Engineer: The target is an HTH cro/C1-type domain-containing protein: MNANQVRQYRQIKGWSQQELAQRIEVARQTINLIENNRYNPTLLLCIKLAHALDTDLNSLFWQGNEHEQITE

The starting nanobody, numbered sequentially, is: QVQLQESGGGLVQPGGSLRLSCAASGFTISDSNMNWVRQAPEKGLEWVSAIDGDNGYTYYKDSVKGRFTVSRDNAKNTLYLQMNSLKPEDAAQYYCAKDSDDDGFWLAYRGQGTQVTVSS

Computed backbone of the complex, before any changes:
């Protein structure tokens, strides 16, 4: 299950998908695919998302699995 | 088969410098995003730095910006982490990792690590 919280955190920031995409230098379509669980982002892209959204990897991507968690 | 081997760790005084190396085989490092992560005793894994495979842009956690520099030598297929102005909180086992898009297994491709110890 590849659920993530990117949409929720983007909406907290008040950004469109295009605005988030521009900030991390990807296509808007990439953000849409990530939000709909149709694209598994790599670690670097996840880091860029976490930084832009003022949060961390665990809040965006992990659901309680400690040995797979990475902090920043 | 993807293999990574870190080296260059050691004992250094606060304020000192070390350069870590990560020799890669089984893939071309310039085709992948590469990361440095670290783990201090009894702590979880911490992301430190990355270099984007496509454009070569570098990224750093806030506490190491200005002190650490990630780079690569494509001819040697080797990733580097230059660590300057080392602090006691930088002491850890350092791993290089190839980016993976396997669900939940970002660090499946990492080496055995190299130990960095910072003590006066």
């Amino acid at each position: 299950m590849n659920a993530n919280q990117v949409r929720q955190y983007r909406q907290i920031k008040g950004w469109s998908q295009q605005e988030l995409a521009q900030r991390i230098e990807v296509a808007r379509q990439t953000i849409n695919l990530i939000e709909n669980n149709r694209y598994n982002p790599t670690l670097l892209l996840c880091i860029k998302l976490a930084h832009a959204l003022d949060t961390d990897l665990n809040s965006l991507f992990w659901q309680g699995n400690e040995h797979e968690q990475i902090t920043e | 088969q993807v293999q990574l081997q870190e080296s260059g760790g050691g004992l250094v005084q606060p304020g000192g410098s070390l350069r870590l190396s990560c020799a890669a085989s089984g893939f071309t490092i310039s085709d992948s995003n590469m990361n440095w992560v670290r783990q201090a005793p009894e702590k979880g894994l911490e992301w430190v730095s990355a270099i984007d495979g496509d454009n070569g842009y570098t990224y750093y956690k806030d506490s190491v910006k200005g002190r650490f520099t990630v780079s690569r030598d494509n001819a040697k297929n080797t990733l580097y982490l230059q660590m300057n102005s080392l602090k006691p909180e930088d002491a850890a086992q350092y791993y290089c990792a190839k980016d993976s898009d396997d669900d939940g297994f970002w660090l499946a491709y990492r080496g055995q690590g190299t130990q960095v110890t910072v003590s006066s």

Analyst: All structures and binding changes here are computed predictions, not laboratory measurements.

Engineer: What happens with Trp106 to Glu, in the binder's CDR3?

Analyst: The starting design has no reliable placement on the target, so its contacts are unknown. The swap ranks worse, and its placement is equally uncertain. The starting design remains the reference, the best so far.

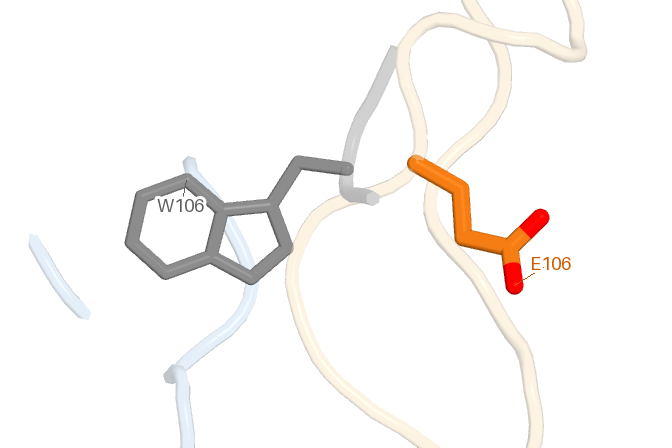
Trp106 to Glu is overlaid with the old side chain gray and the new orange; target residues, otherwise blue, are too distant to draw. Only one of the repeated predictions is pictured each time, with dashes for its possible hydrogen bonds; the text follows the consensus of the predictions, so the two can differ.

Engineer: And Asp99 to Asn, also in CDR3?

Analyst: Removing that charge is predicted to be deleterious. There is no dependable pose to explain why.

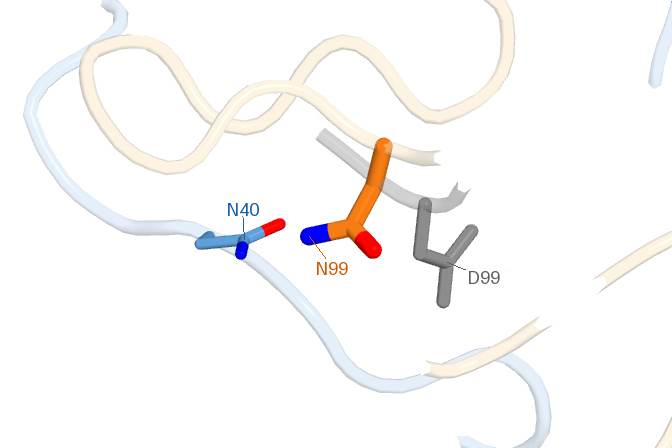
Asp99 to Asn is overlaid near target Asn40.

Engineer: What about Tyr57 to Phe in CDR2, with Asp99 to Thr and Gly104 to Val in CDR3?

Analyst: Together they rank worse. The binder remains unsettled, and no single swap can be blamed.

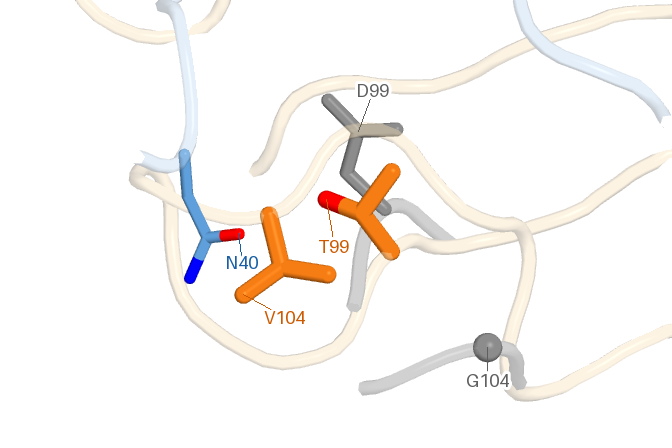
Gly104 to Val and Asp99 to Thr are overlaid with target Asn40.

Engineer: How does Asp99 to Tyr fare?

Analyst: An aromatic ring here is predicted to diminish binding, again without trustworthy contacts.

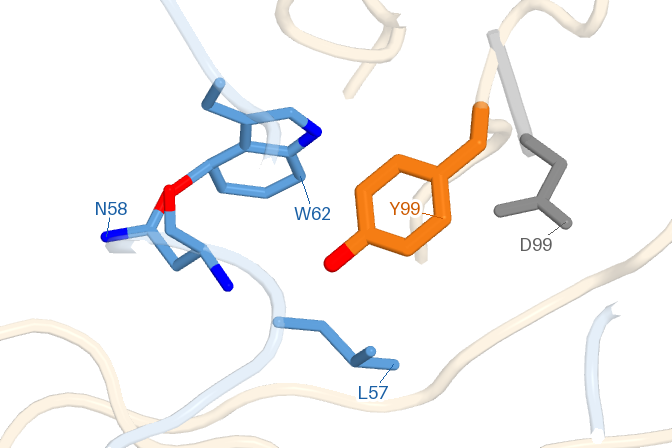
Asp99 to Tyr is overlaid with target Leu57, Asn58 and Trp62.

Engineer: And Asp99 to Ala?

Analyst: It ranks worse, with the pose still unresolved. Asp outranks amide, aromatic and small replacements, which suggests that its carboxylate matters.

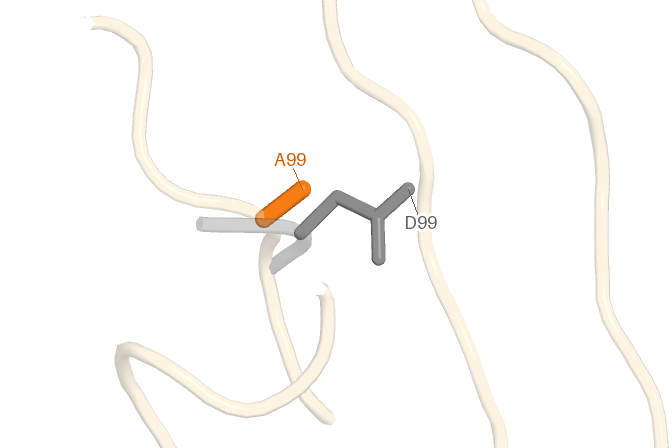
Asp99 to Ala is overlaid with no target residue nearby.

Engineer: What of Tyr59 to Asn in CDR2, plus Asp103 to Tyr and Trp106 to Tyr in CDR3?

Analyst: The combination is predicted to be deleterious, and offers no reliable interface to interpret. The reference is unchanged.

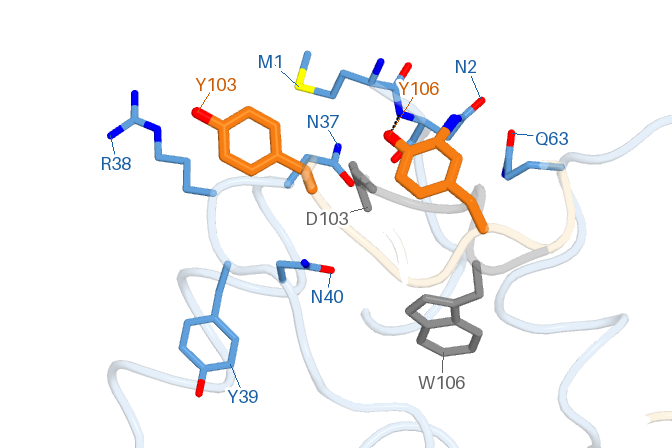
Trp106 to Tyr and Asp103 to Tyr are overlaid with target residues including Asn2, Tyr39 and Asn40.

Engineer: In CDR1, what does Asn33 to Asp do?

Analyst: Asn33 has no assignable partners. This swap ranks far better and becomes the reference. The binder now takes a defined pose, with Asp33 hydrogen bonding to target Thr42 and resting against Leu44. Thr42 lies just before a helix, and a carboxylate probably suits both its hydroxyl and the partial positive charge at the helix's start.

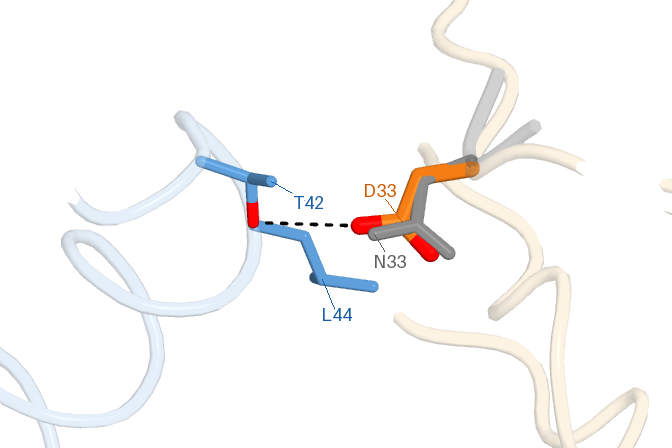
Asn33 to Asp is shown with target Thr42 and Leu44.

Engineer: Next come Asp103 to Ala, Gly104 to Gln and Phe105 to Tyr, all in CDR3.

Analyst: Asp103 has a backbone hydrogen bond to target Asn40, Gly104 grazes target Asn40 and Pro41, and Phe105 lies against target His67. The step ranks worse and is dropped. Ala103 only brushes Asn40, while Gln104 and Tyr105 skim His67. Binder Leu45 gains a backbone hydrogen bond to target Thr71, but target Leu43 loses its hydrogen bond with binder Asp99 and its packing with Leu107. The loop seems to loosen, though which swap is responsible is unclear.

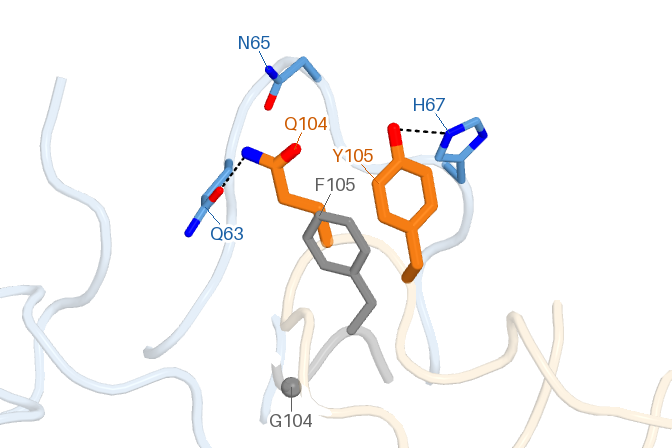
Gly104 to Gln and Phe105 to Tyr are overlaid with target Gln63, Asn65 and His67.

Engineer: And Asp102 to Ile in that loop?

Analyst: Asp102 has no consistent target contact. The swap is predicted to diminish binding sharply, so Asp stays. The defined pose disappears. The contacts don't explain this, although a branched hydrophobic residue might disturb the loop's shape.

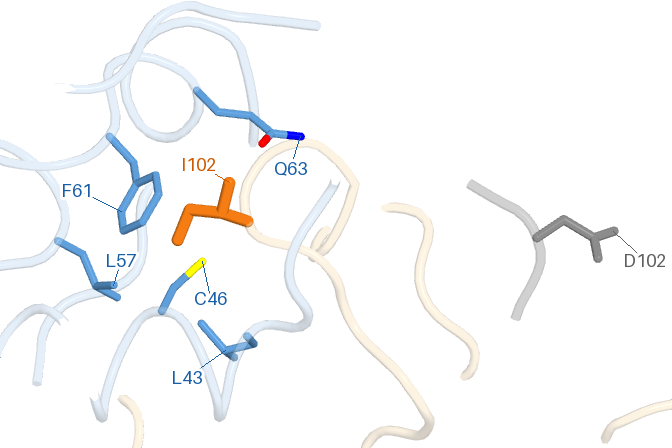
Asp102 to Ile is laid onto the earlier pose, with target residues including Leu43, Cys46 and Phe61.

Engineer: What about Ala108 to Leu, near the end of CDR3?

Analyst: Ala108 makes no lasting contact. Leu is predicted to boost binding and joins the reference. It lightly touches target Leu43 and Ile70. Binder Asn35 now meets Leu43, and framework Leu45 packs against Ile70 and forms a backbone hydrogen bond to target Thr71. Binder Asp103 and Trp106 lose hydrogen bonds to target Asn40 and Pro41, respectively, and Phe105 leaves target His67. The gain may owe more to this reseating than to leucine's own contacts.

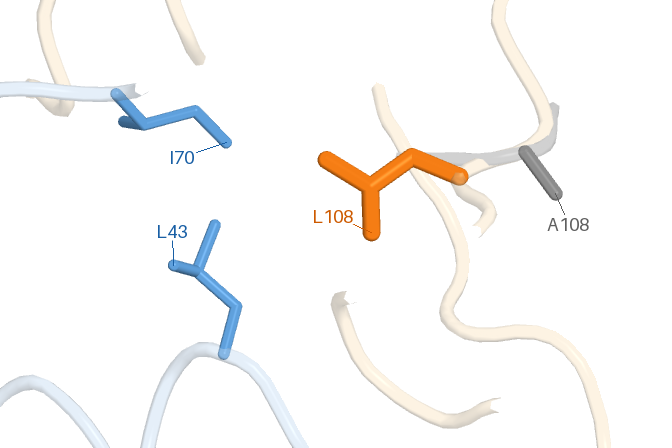
Ala108 to Leu is shown with target Leu43 and Ile70.

Engineer: How does the CDR2 charge reversal Asp54 to Lys fare?

Analyst: Asp54 has no regular partner on the target. The swap is predicted to be neutral and is not kept. Lys finds no partner either, which probably explains the indifference.

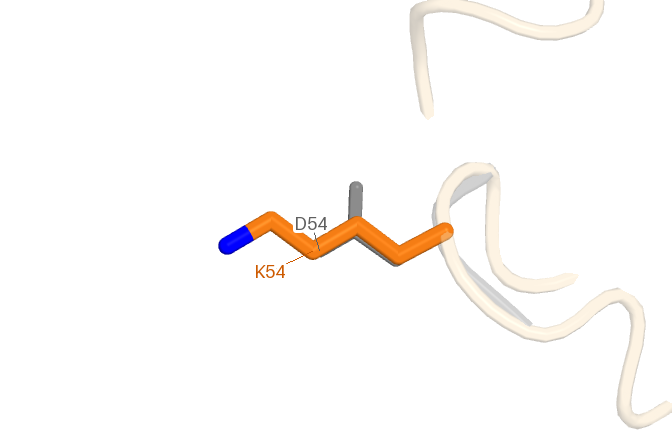
Asp54 to Lys appears with no target residue in range.

Engineer: And next door, Asn55 to Asp?

Analyst: Asn55 also lacks a stable target contact. Asp ranks worse, leaving the reference as it is. It forms no steady contact either, so the interface offers no explanation.

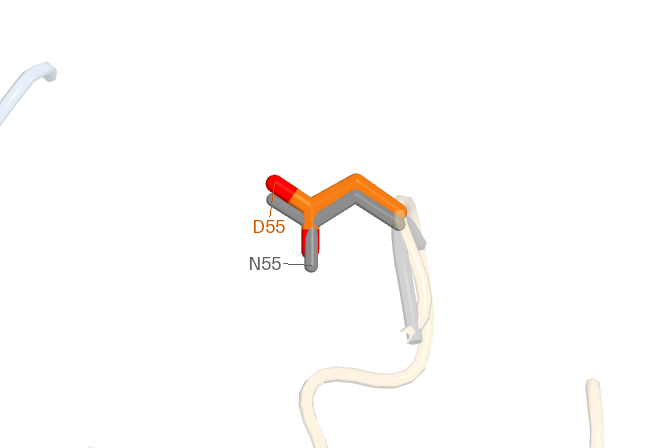
Asn55 to Asp appears without nearby target residues.

Engineer: Back in CDR3, what does Trp106 to Thr do?

Analyst: Trp106 nestles against target Asn2, Asn40, Phe61 and His67, with a backbone hydrogen bond to His67. The swap ranks far worse and is discarded. Thr holds none of those contacts, although binder Phe105 picks up target Trp62. Thr is probably too small to cover the surface that the indole spans.

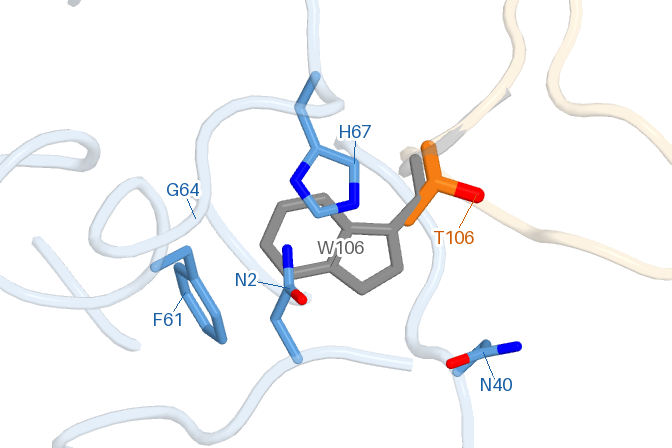
Trp106 to Thr is shown with target Asn2, Asn40, Phe61, Gly64 and His67.

Engineer: What about Asp33 to Lys in CDR1?

Analyst: Asp33 still hydrogen bonds to target Thr42 and leans on Leu44. Lys is predicted to be strongly deleterious, so Asp remains. The variant has no reliable pose, consistent with this site preferring a short, negatively charged acceptor over either Asn or Lys.

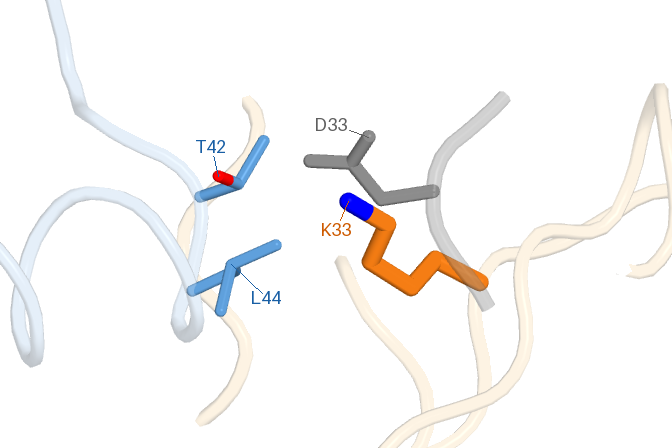
Asp33 to Lys is shown with target Thr42 and Leu44.

Engineer: And Asp102 to Thr, Trp106 to Leu and Leu108 to Val together in CDR3?

Analyst: In this reference, Asp102 has a backbone hydrogen bond to target Asn40, Trp106 covers the patch just described, and Leu108 grazes target Leu43 and Ile70. The step ranks far worse and is not carried forward. Thr102 merely brushes Asn40, Leu106 keeps Asn40 and His67 but loses Asn2 and Phe61, and Val108 falls out of contact. Binder Asp99 and Phe105 gain packing against target Leu43 and Trp62, respectively. Losing the indole plausibly contributes, but these swaps are not separated.

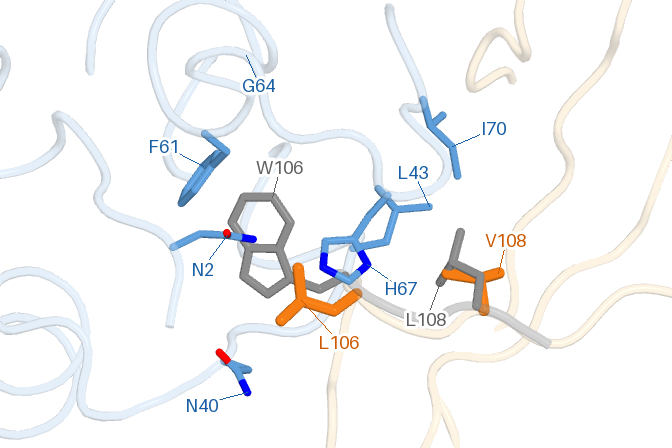
Trp106 to Leu and Leu108 to Val are shown with target residues including Asn40, Leu43, Phe61 and Ile70.

Engineer: What about Asp54 to Lys in CDR2, with Phe105 to Met and Leu107 to Gly in CDR3?

Analyst: Neither Asp54 nor Leu107 steadily touches the target. Phe105 shares a backbone hydrogen bond with target Pro41 and packs against Pro41, Leu43, Cys46 and Phe61. The step is predicted to be beneficial, and all three swaps enter the reference. Met105 retains those interactions except the Pro41 packing, which binder Trp106 takes up. Lys54 and Gly107 have no steady partners. A flexible Met or Gly may help the loop settle. Lys54 alone ranks about the same, and neither other swap is isolated.

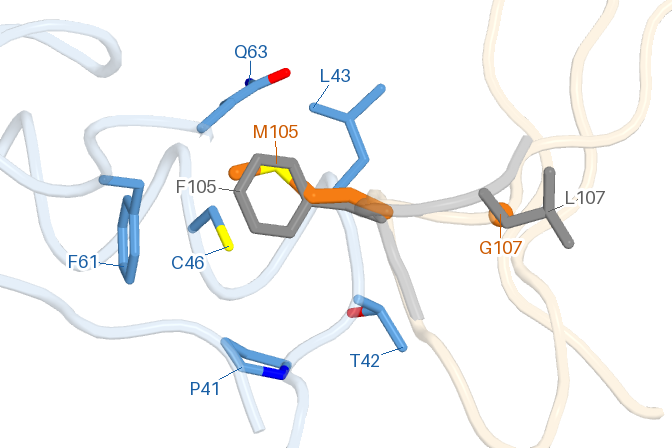
Phe105 to Met and Leu107 to Gly are shown with target residues including Pro41, Leu43, Cys46 and Phe61.

Engineer: Which design is best overall?

Analyst: That one, carrying Asn33 to Asp, Asp54 to Lys, Phe105 to Met, Leu107 to Gly and Ala108 to Leu. It ranks far better than the start and has a confidently predicted interface. Its sequence is: QVQLQESGGGLVQPGGSLRLSCAASGFTISDSDMNWVRQAPEKGLEWVSAIDGKNGYTYYKDSVKGRFTVSRDNAKNTLYLQMNSLKPEDAAQYYCAKDSDDDGMWGLYRGQGTQVTVSS

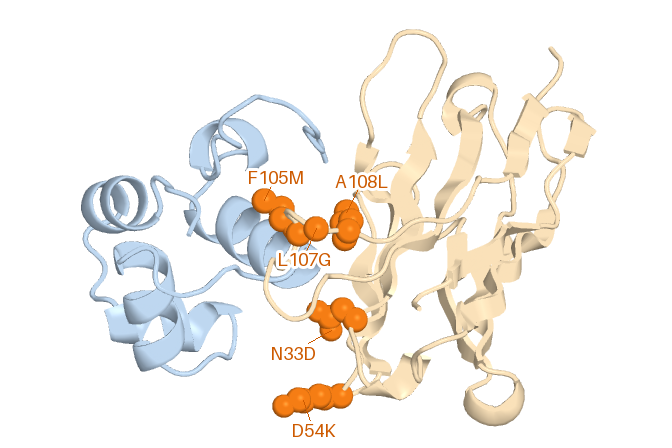
The final complex shows the target in pale blue, the binder in pale orange and the changed side chains as orange spheres.

Engineer: What does this target want from a binder?

Analyst: The predictions favor short acidic side chains at the start of the target's helix: binder Asp33 bonds to Thr42, and Asp99 to the Leu43 backbone. They also favor a hydrophobic residue such as Met at binder position 105, against target Leu43, Cys46 and Phe61, and a broad Trp106 across target Asn2, Asn40, Pro41 and Phe61. Leu is preferred over Ala at 108.

Around that core, binder Ala50, Asp52 and Tyr59 cover target Leu44, with Asp52 and Tyr59 also bonding to target Lys48. Framework Leu45 and Trp47 pair with the target's Thr71 backbone, and binder Arg110 forms a salt bridge with target Glu68, though no single swap tests these contacts.

The predictions argue against Asn or Lys at binder position 33, replacing Asp99, or shrinking Trp106. They also disfavor Ile at 102 and Asp at 55, so a residue without a steady contact is not necessarily free to change.